An aspartate on a loop of the target, an Rrf2 family protein from Slackia, lay between the two variable domains of an antibody Fv, with side chains from both gathered around it.

Target sequence: MQISTRFTLAVHSLLYIVRFSGDCRVTSKRVAASTGANPVVIRRLFCQLKDAGIIMVEPGVGGASVVKNYDEVTLLDVFRAVESTESNLFAFHDSPNSDCPIGGAIHKILDGELEAAQRALENRLRQTTLQDLLGRLPS

Starting Fv: VH: QVQLVQSGAEVKKPGASVKVSCKASGYTFTSYFIHWVRQAPGQGLEWMGDINPAFGYAKYNEKFKGKATMTSDTSASTAYMELSSLRSDDTAVYYCARVRRGRIPMDYWGQGTTVTVSS VL: DIVMTQSPSTLSASVGDRVTITCKASQSISKDLAWYQQKPGKAPKLLISWADTLQSGVPSRFSGSGSGTEFTLTISSLQPDDFATYFCQQRYNTPWTFGQGTKLEIK

Modelled complex:
């Protein structure tokens, strides 16, 4: 699985929503203008973030708002919300030849390393919250 | 039961400062922005800016940057607006109003605070 | 800044009259328009949001319409309690801007 731009677009979208949801109805069109992405892509991200319980979106021509506490939304939560597969960083090749000494051993010797790499990614993303990023924005 | 209660009227001399308070009750303070609106005598309404109490970030109408400073105290459920370097044309009634995140009506307003600037 | 222009500035009417107040925006604001009523010495009271959605507790004789640049507030049968000043407000973009107001007076 390849990590997509959906994660950074989602984070950008959330920061925009928090900053402007008291000023205007924050639509996918407004967020798309800020991100440079197609509104269709941003609309799909809104659906994913809503389904994850991070935002709400008013029906019709309504606006988005973040409904969770900002310090309770980690970058890992956002990553999990917008990536379509279980957040696994690496895919393993199918059906290594078990009759080969290397093919028969490859899972035993490599699985732990891939799991450790995955946990390291997740642990790092868990450490940063939406509140932390909001605090870094210019006034 | 929703209430925004503002501090009392103030009479100030030119050059002074004033800090107006807006105490909220009957709702979750951090779920709403607090907006400030002024009304000069016999005039219309003018939006000054807002604050998000959830993280304390204020945004200002460009006209009032440097004049107004908006803050909040979440533990007291109170928003503040300080006006500096007062001039006679700062004489007005100043209102606070709440705005729900993602919803834009100013559905509840404070009673207003009259600030009079005269020598 | 989006300029909001109300007309008329003053309106004289009798109890029972149907009155209409108009508000024009200098650019399209979709339906992001609110109407407020203000009585002397009091804070504004929200009547209508989203151009046509009546706020809870507001009498049904009040109605709003419009989209884009032109909006109306209608009071179908004027009551004594309705003599006040009315403001429109755009909430499409900051700075939020209000119309100049329409003072509704007893004829």

All structures and binding changes described here were computed, with nothing measured at the bench. Numbering is sequential along each chain; antibody residues carry VH or VL, and unprefixed residues are the target's.

That aspartate, D23, formed a salt bridge with VH K59 and rested against VL T94 and VL W96. To one side, CDR-H2 covered V18, R19, Y70 and L134; to the other, VL met R25 and R30.

The first design, VL T94Y, was predicted to diminish binding severely. The threonine in CDR-L3 had sat against D23, and with tyrosine there the Fv could not be placed reliably. A phenol ring was probably too large for the space.

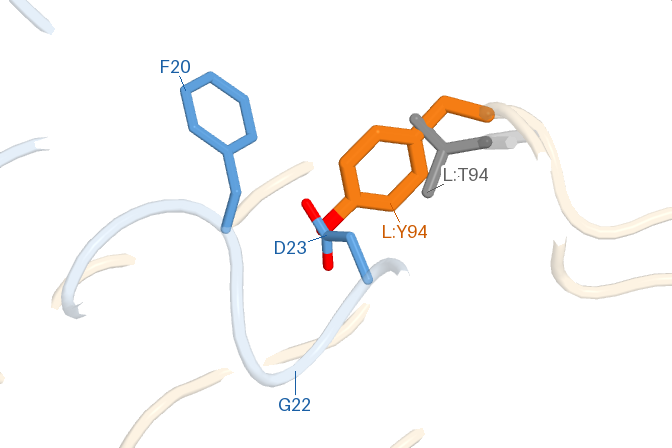
VL T94Y overlaid on the earlier pose near F20, G22 and D23, with the old side chain gray, the new one orange and target residues blue. These views use one predicted model apiece and draw its polar contacts as dashes; the description keeps to bonds found in a majority of the models.

Combining VH F55Y, VH Y57F and VH K59D in CDR-H2 brought a large predicted loss. The phenylalanine had covered V18, Y70 and L134, the tyrosine had hydrogen-bonded to R19, and the lysine had held both D23 and the R19 backbone. No dependable complex emerged. Repulsion between the new aspartate and D23 was a plausible cause, though the three effects could not be separated.

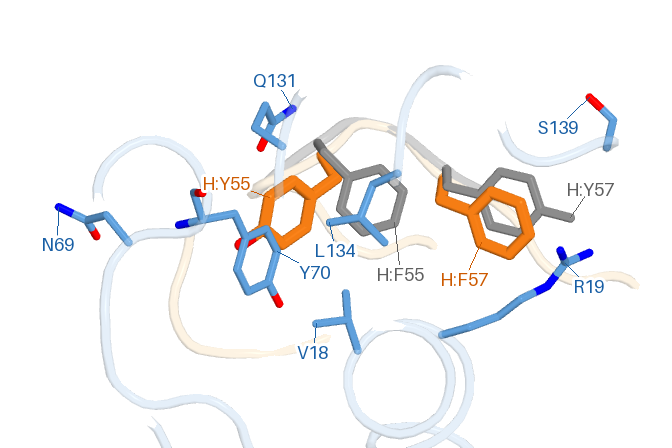
VH F55Y and VH Y57F superimposed on the earlier pose, beside V18, R19, Y70 and L134.

VH R101I was strongly disfavored by the calculation. This CDR-H3 arginine had lain against Y70 while hydrogen-bonding to the V66 backbone. Isoleucine offers neither that reach nor a polar tip, which may be why the binding mode became uncertain.

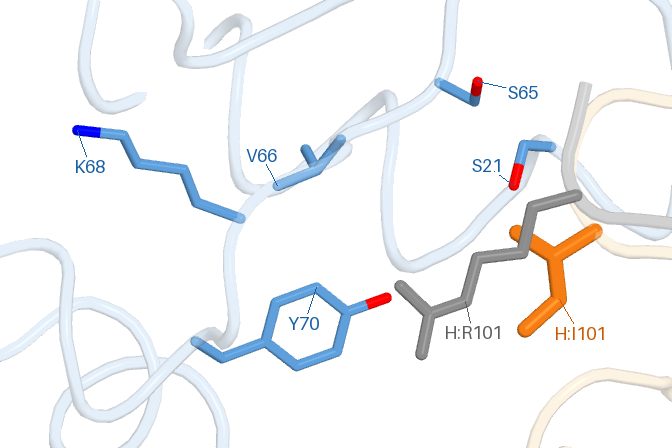
VH R101I with S21, V66 and Y70.

With VL R91P, in CDR-L3, the calculation gave a large predicted gain. Arginine and proline alike only grazed D23 and C24, so direct contacts did not explain it, although VH I104 now settled against G22. Proline may have steadied the loop or relieved crowding by the arginine. This design became the current lead.

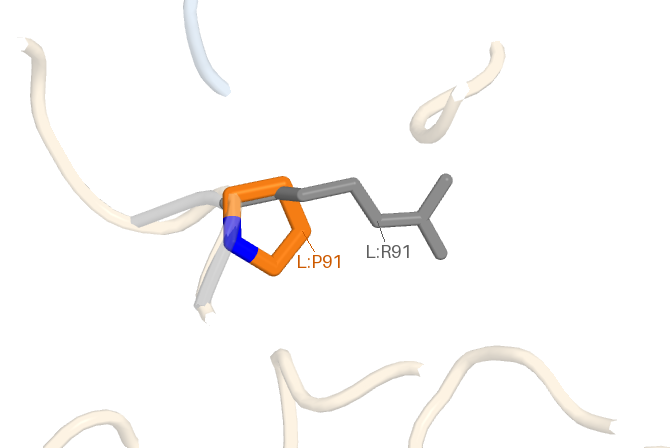
VL R91P, with no target residue near enough to be drawn.

VL W50D left predicted binding essentially unchanged. The CDR-L2 tryptophan had leaned on R25 and V61, whereas aspartate formed a salt bridge with R25, and VH I104 slipped off G22. Charge pairing apparently made up for the lost packing, and the current lead kept its tryptophan.

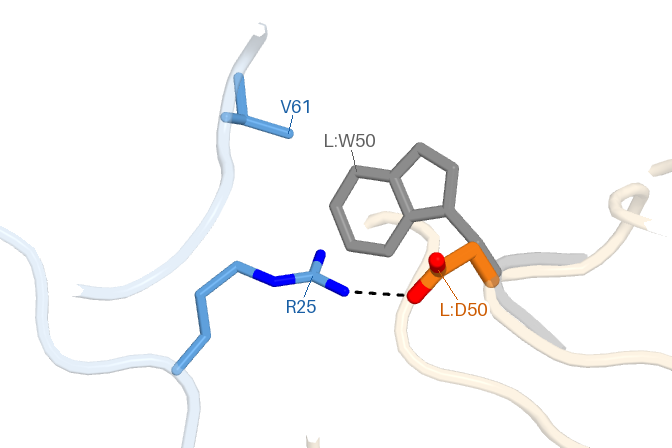
VL W50D beside R25 and V61.

Together, VH F55I, VH Y57L and VH K59S were expected to enhance affinity. Isoleucine kept the contacts with Y70 and L134 and reached V18, which the phenylalanine no longer did in the current lead. Leucine gave up the hydrogen bond to R19 but lay against R19, L137 and S139, while serine replaced the salt bridge with hydrogen bonds to R19 and D23. Elsewhere, VH N52 lost its bond to Y70 and VH I104 left C24. Smaller side chains may have fitted this largely helical surface more closely, but none could be credited alone. All three were carried forward.

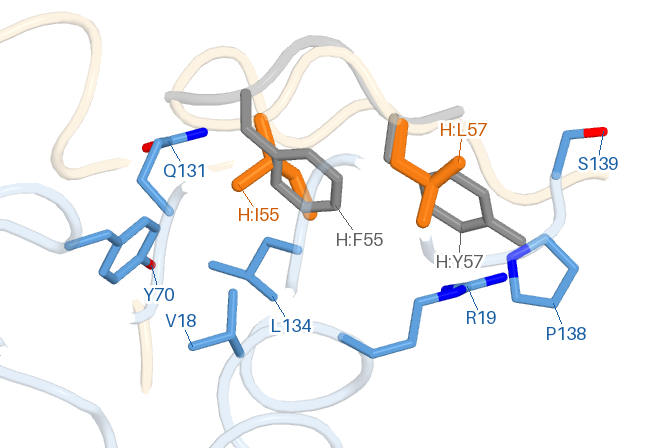
VH F55I and VH Y57L among V18, R19, Y70, L134 and S139.

The charge reversal VH D50R was about neutral in the calculation. The CDR-H2 aspartate had sat near the like charge of D23; arginine paired with D23 and bonded to the R19 backbone, but brought its own charge close to R19. VH R101 regained the V66 backbone, while VH I55 lost V18 and VH S59 lost its bond to D23. These changes seemed to cancel, and the aspartate stayed.

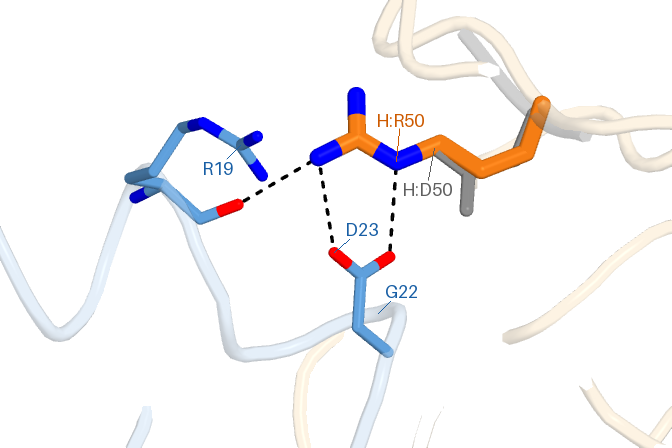
VH D50R with R19, G22 and D23.

A design carrying VH R101F, VL N93R and VL W96Y was expected to hurt binding badly. The original residues had hydrogen-bonded to Y70, R30 and the D23 backbone, respectively. With no trustworthy model of the new complex, lost bonds and an arginine facing R30 were only candidate explanations.

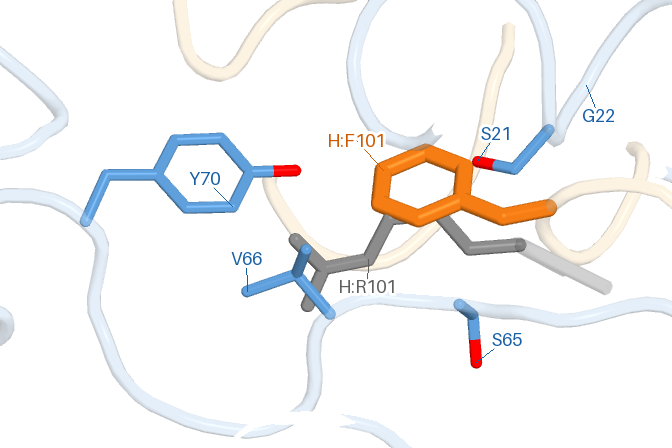
VH R101F laid onto the earlier pose near S21, V66 and Y70.

On its own, VL W96Y produced a large predicted loss. The CDR-L3 tryptophan had both pressed against D23 and bonded to its backbone, and the tyrosine variant found no convincing placement. Tyrosine presumably could not reproduce the indole's shape and donor geometry. This substitution could have accounted for the preceding result, without clearing the other two.

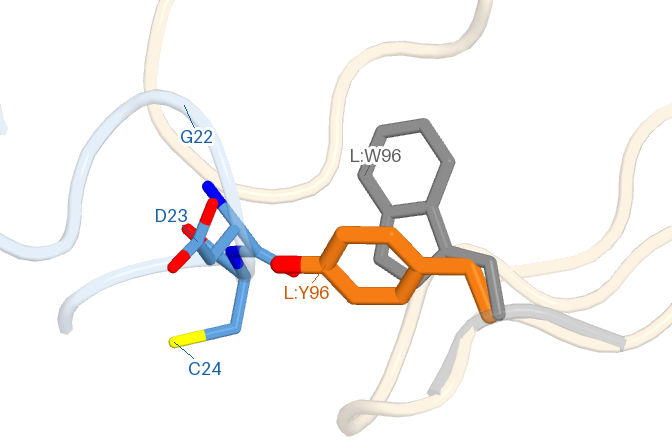
VL W96Y overlaid on the earlier pose beside G22, D23 and C24.

VH G102V was predicted to diminish binding. The CDR-H3 glycine had made a main-chain hydrogen bond with the backbone of S21. Valine lost it and touched S65 instead, while packing also lapsed between VH I104 and G22 and between VL D32 and R25. A branched side chain probably prevented the close approach that glycine allowed.

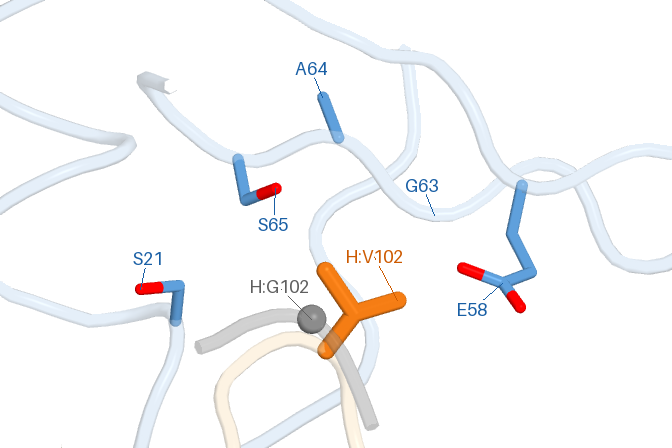
VH G102V with S21, E58 and S65.

The calculation heavily disfavored the combination of VH F33Q, VL D32W and VL Y92W. In the starting complex, the CDR-H1 phenylalanine had covered S21 and G22, the CDR-L1 aspartate had paired with R25, and the CDR-L3 tyrosine's backbone had bonded to R30. The variant could not be positioned with confidence, leaving lost packing, lost charge and added bulk all under suspicion.

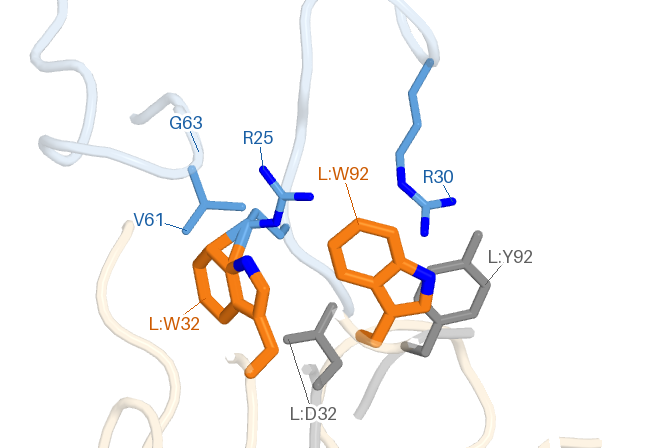
VL D32W and VL Y92W near R25, R30 and V61.

VH S59K, VH R101F and VL K31W were jointly expected to reduce affinity sharply. The serine had bonded to R19 and D23 and the arginine to Y70, whereas the CDR-L1 lysine had made no lasting contact. No reliable structure resulted. Given the isoleucine result, removing VH R101 was the likeliest cause, though it was not isolated here.

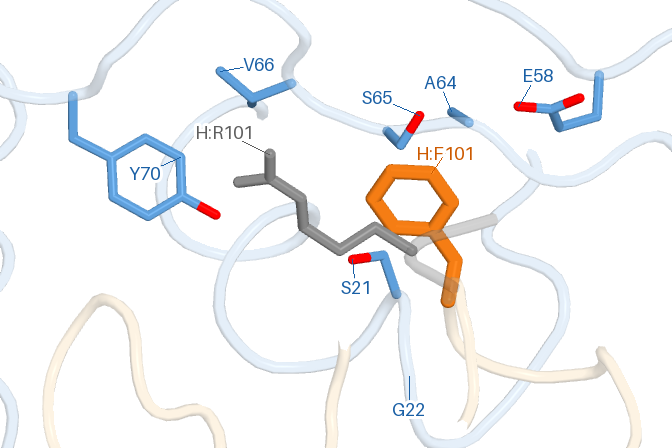
VH R101F superimposed on the earlier pose among S21, E58, V66 and Y70.

The reversion VL P91R gave a large predicted loss. Again, either residue merely brushed D23 and C24, yet VH L57 lost L137, VH S59 lost its bond to D23, and VH R101 stopped packing against Y70. This suggested that the position acted indirectly, perhaps by influencing how VH sat on the target.

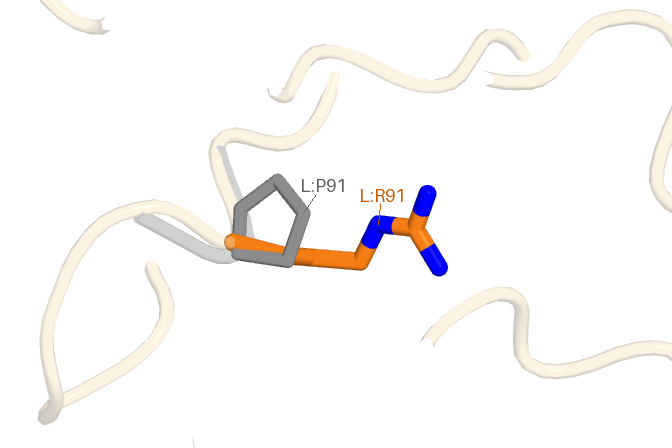
VL P91R, with no target residue within drawing range.

A design with VH S59K, VH I104N and VL W96Y was predicted to diminish binding greatly. The replaced residues had all touched the stretch from R19 to D23, with the CDR-H3 isoleucine against G22, and the new binding mode was unresolved. Since VL W96Y alone had sufficed for such a loss, little could be concluded about its companions.

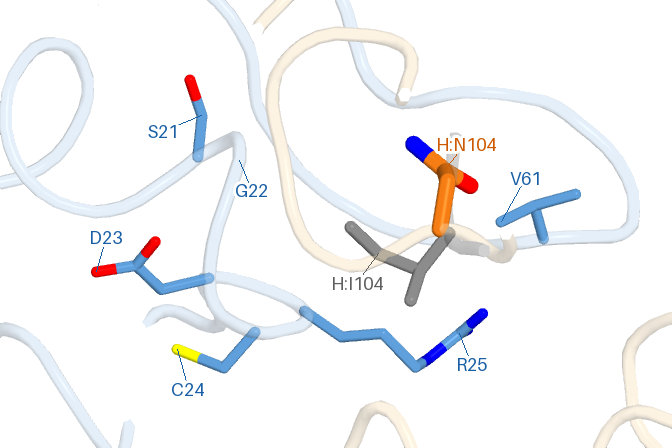
VH I104N laid onto the earlier pose beside G22, D23 and C24.

Introducing VH F33L, VH R100E and VH G102V together was expected to hurt binding severely. The phenylalanine and glycine had both engaged S21, which the arginine only skimmed, and no credible arrangement remained. Valine alone had cost less, so the smaller side chain at VH 33 or the reversed charge at VH 100 probably added to the damage.

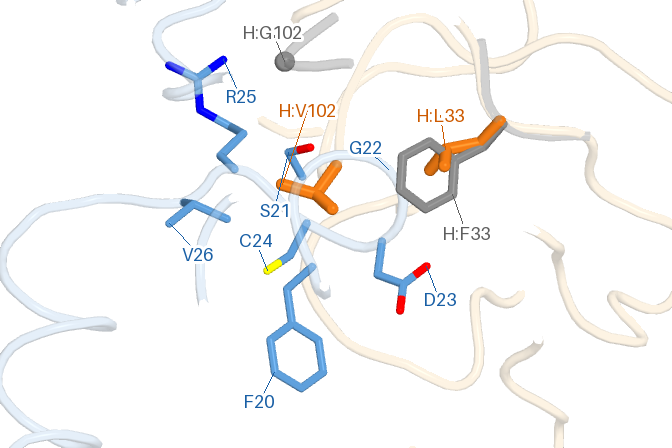
VH G102V and VH F33L overlaid on the earlier pose near S21, G22 and D23.

VH N52Q was predicted to boost binding. In the current lead this CDR-H2 asparagine scarcely reached V18 and Y70, whereas glutamine hydrogen-bonded to both the V18 backbone and Y70. VH V99 also met G22 and VH I104 regained C24, although VH I55 lost V18, VH L57 lost L137 and VH S59 lost its bond to D23. One extra methylene apparently brought the amide within bonding distance, and the substitution was kept.

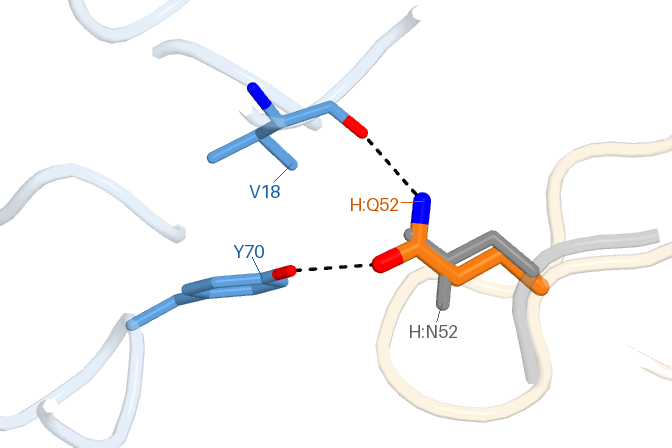
VH N52Q with V18 and Y70.

This was the best design overall, combining VL R91P with VH N52Q, VH F55I, VH Y57L and VH K59S for a large predicted gain over the start and a confidently modelled interface.

Final Fv: VH: QVQLVQSGAEVKKPGASVKVSCKASGYTFTSYFIHWVRQAPGQGLEWMGDIQPAIGLASYNEKFKGKATMTSDTSASTAYMELSSLRSDDTAVYYCARVRRGRIPMDYWGQGTTVTVSS VL: DIVMTQSPSTLSASVGDRVTITCKASQSISKDLAWYQQKPGKAPKLLISWADTLQSGVPSRFSGSGSGTEFTLTISSLQPDDFATYFCQQPYNTPWTFGQGTKLEIK

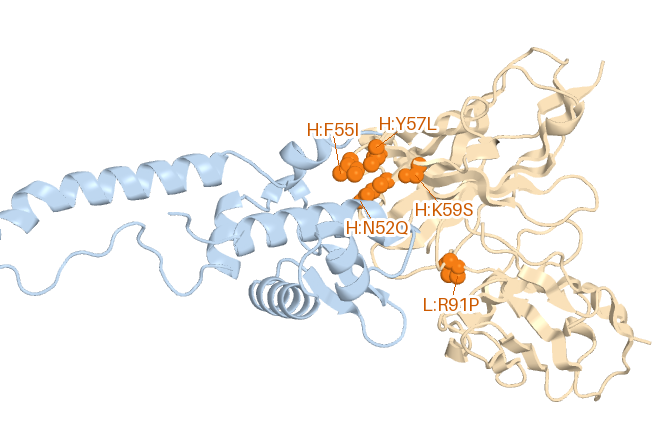
The whole final complex, with the target pale blue, the binder pale orange and side chains that differ from the start as orange spheres.

The predictions favored a binder that gripped the main chain from S21 to D23, using glycine at VH 102, histidine at VH 35 and tryptophan at VL 96, with VH F33 and VH I104 packed alongside. Around Y70 they favored long hydrogen-bonding side chains, arginine at VH 101 and glutamine at VH 52. Aliphatic residues at VH 55 and VH 57 with serine at VH 59 were preferred as a set, and proline was strongly preferred to arginine at VL 91 despite hardly meeting the target. In the final model, VH R100 and VH R103 also paired with E58, while VH 50 and VL 50 had each tolerated a very different residue.

The changes to avoid, by the same calculations, were a bulky ring at VL 94, tyrosine at VL 96, branching at VH 102 and a hydrophobic replacement for VH R101. An acid at VH 59, facing D23, was also suspect, though it was only tried in combination.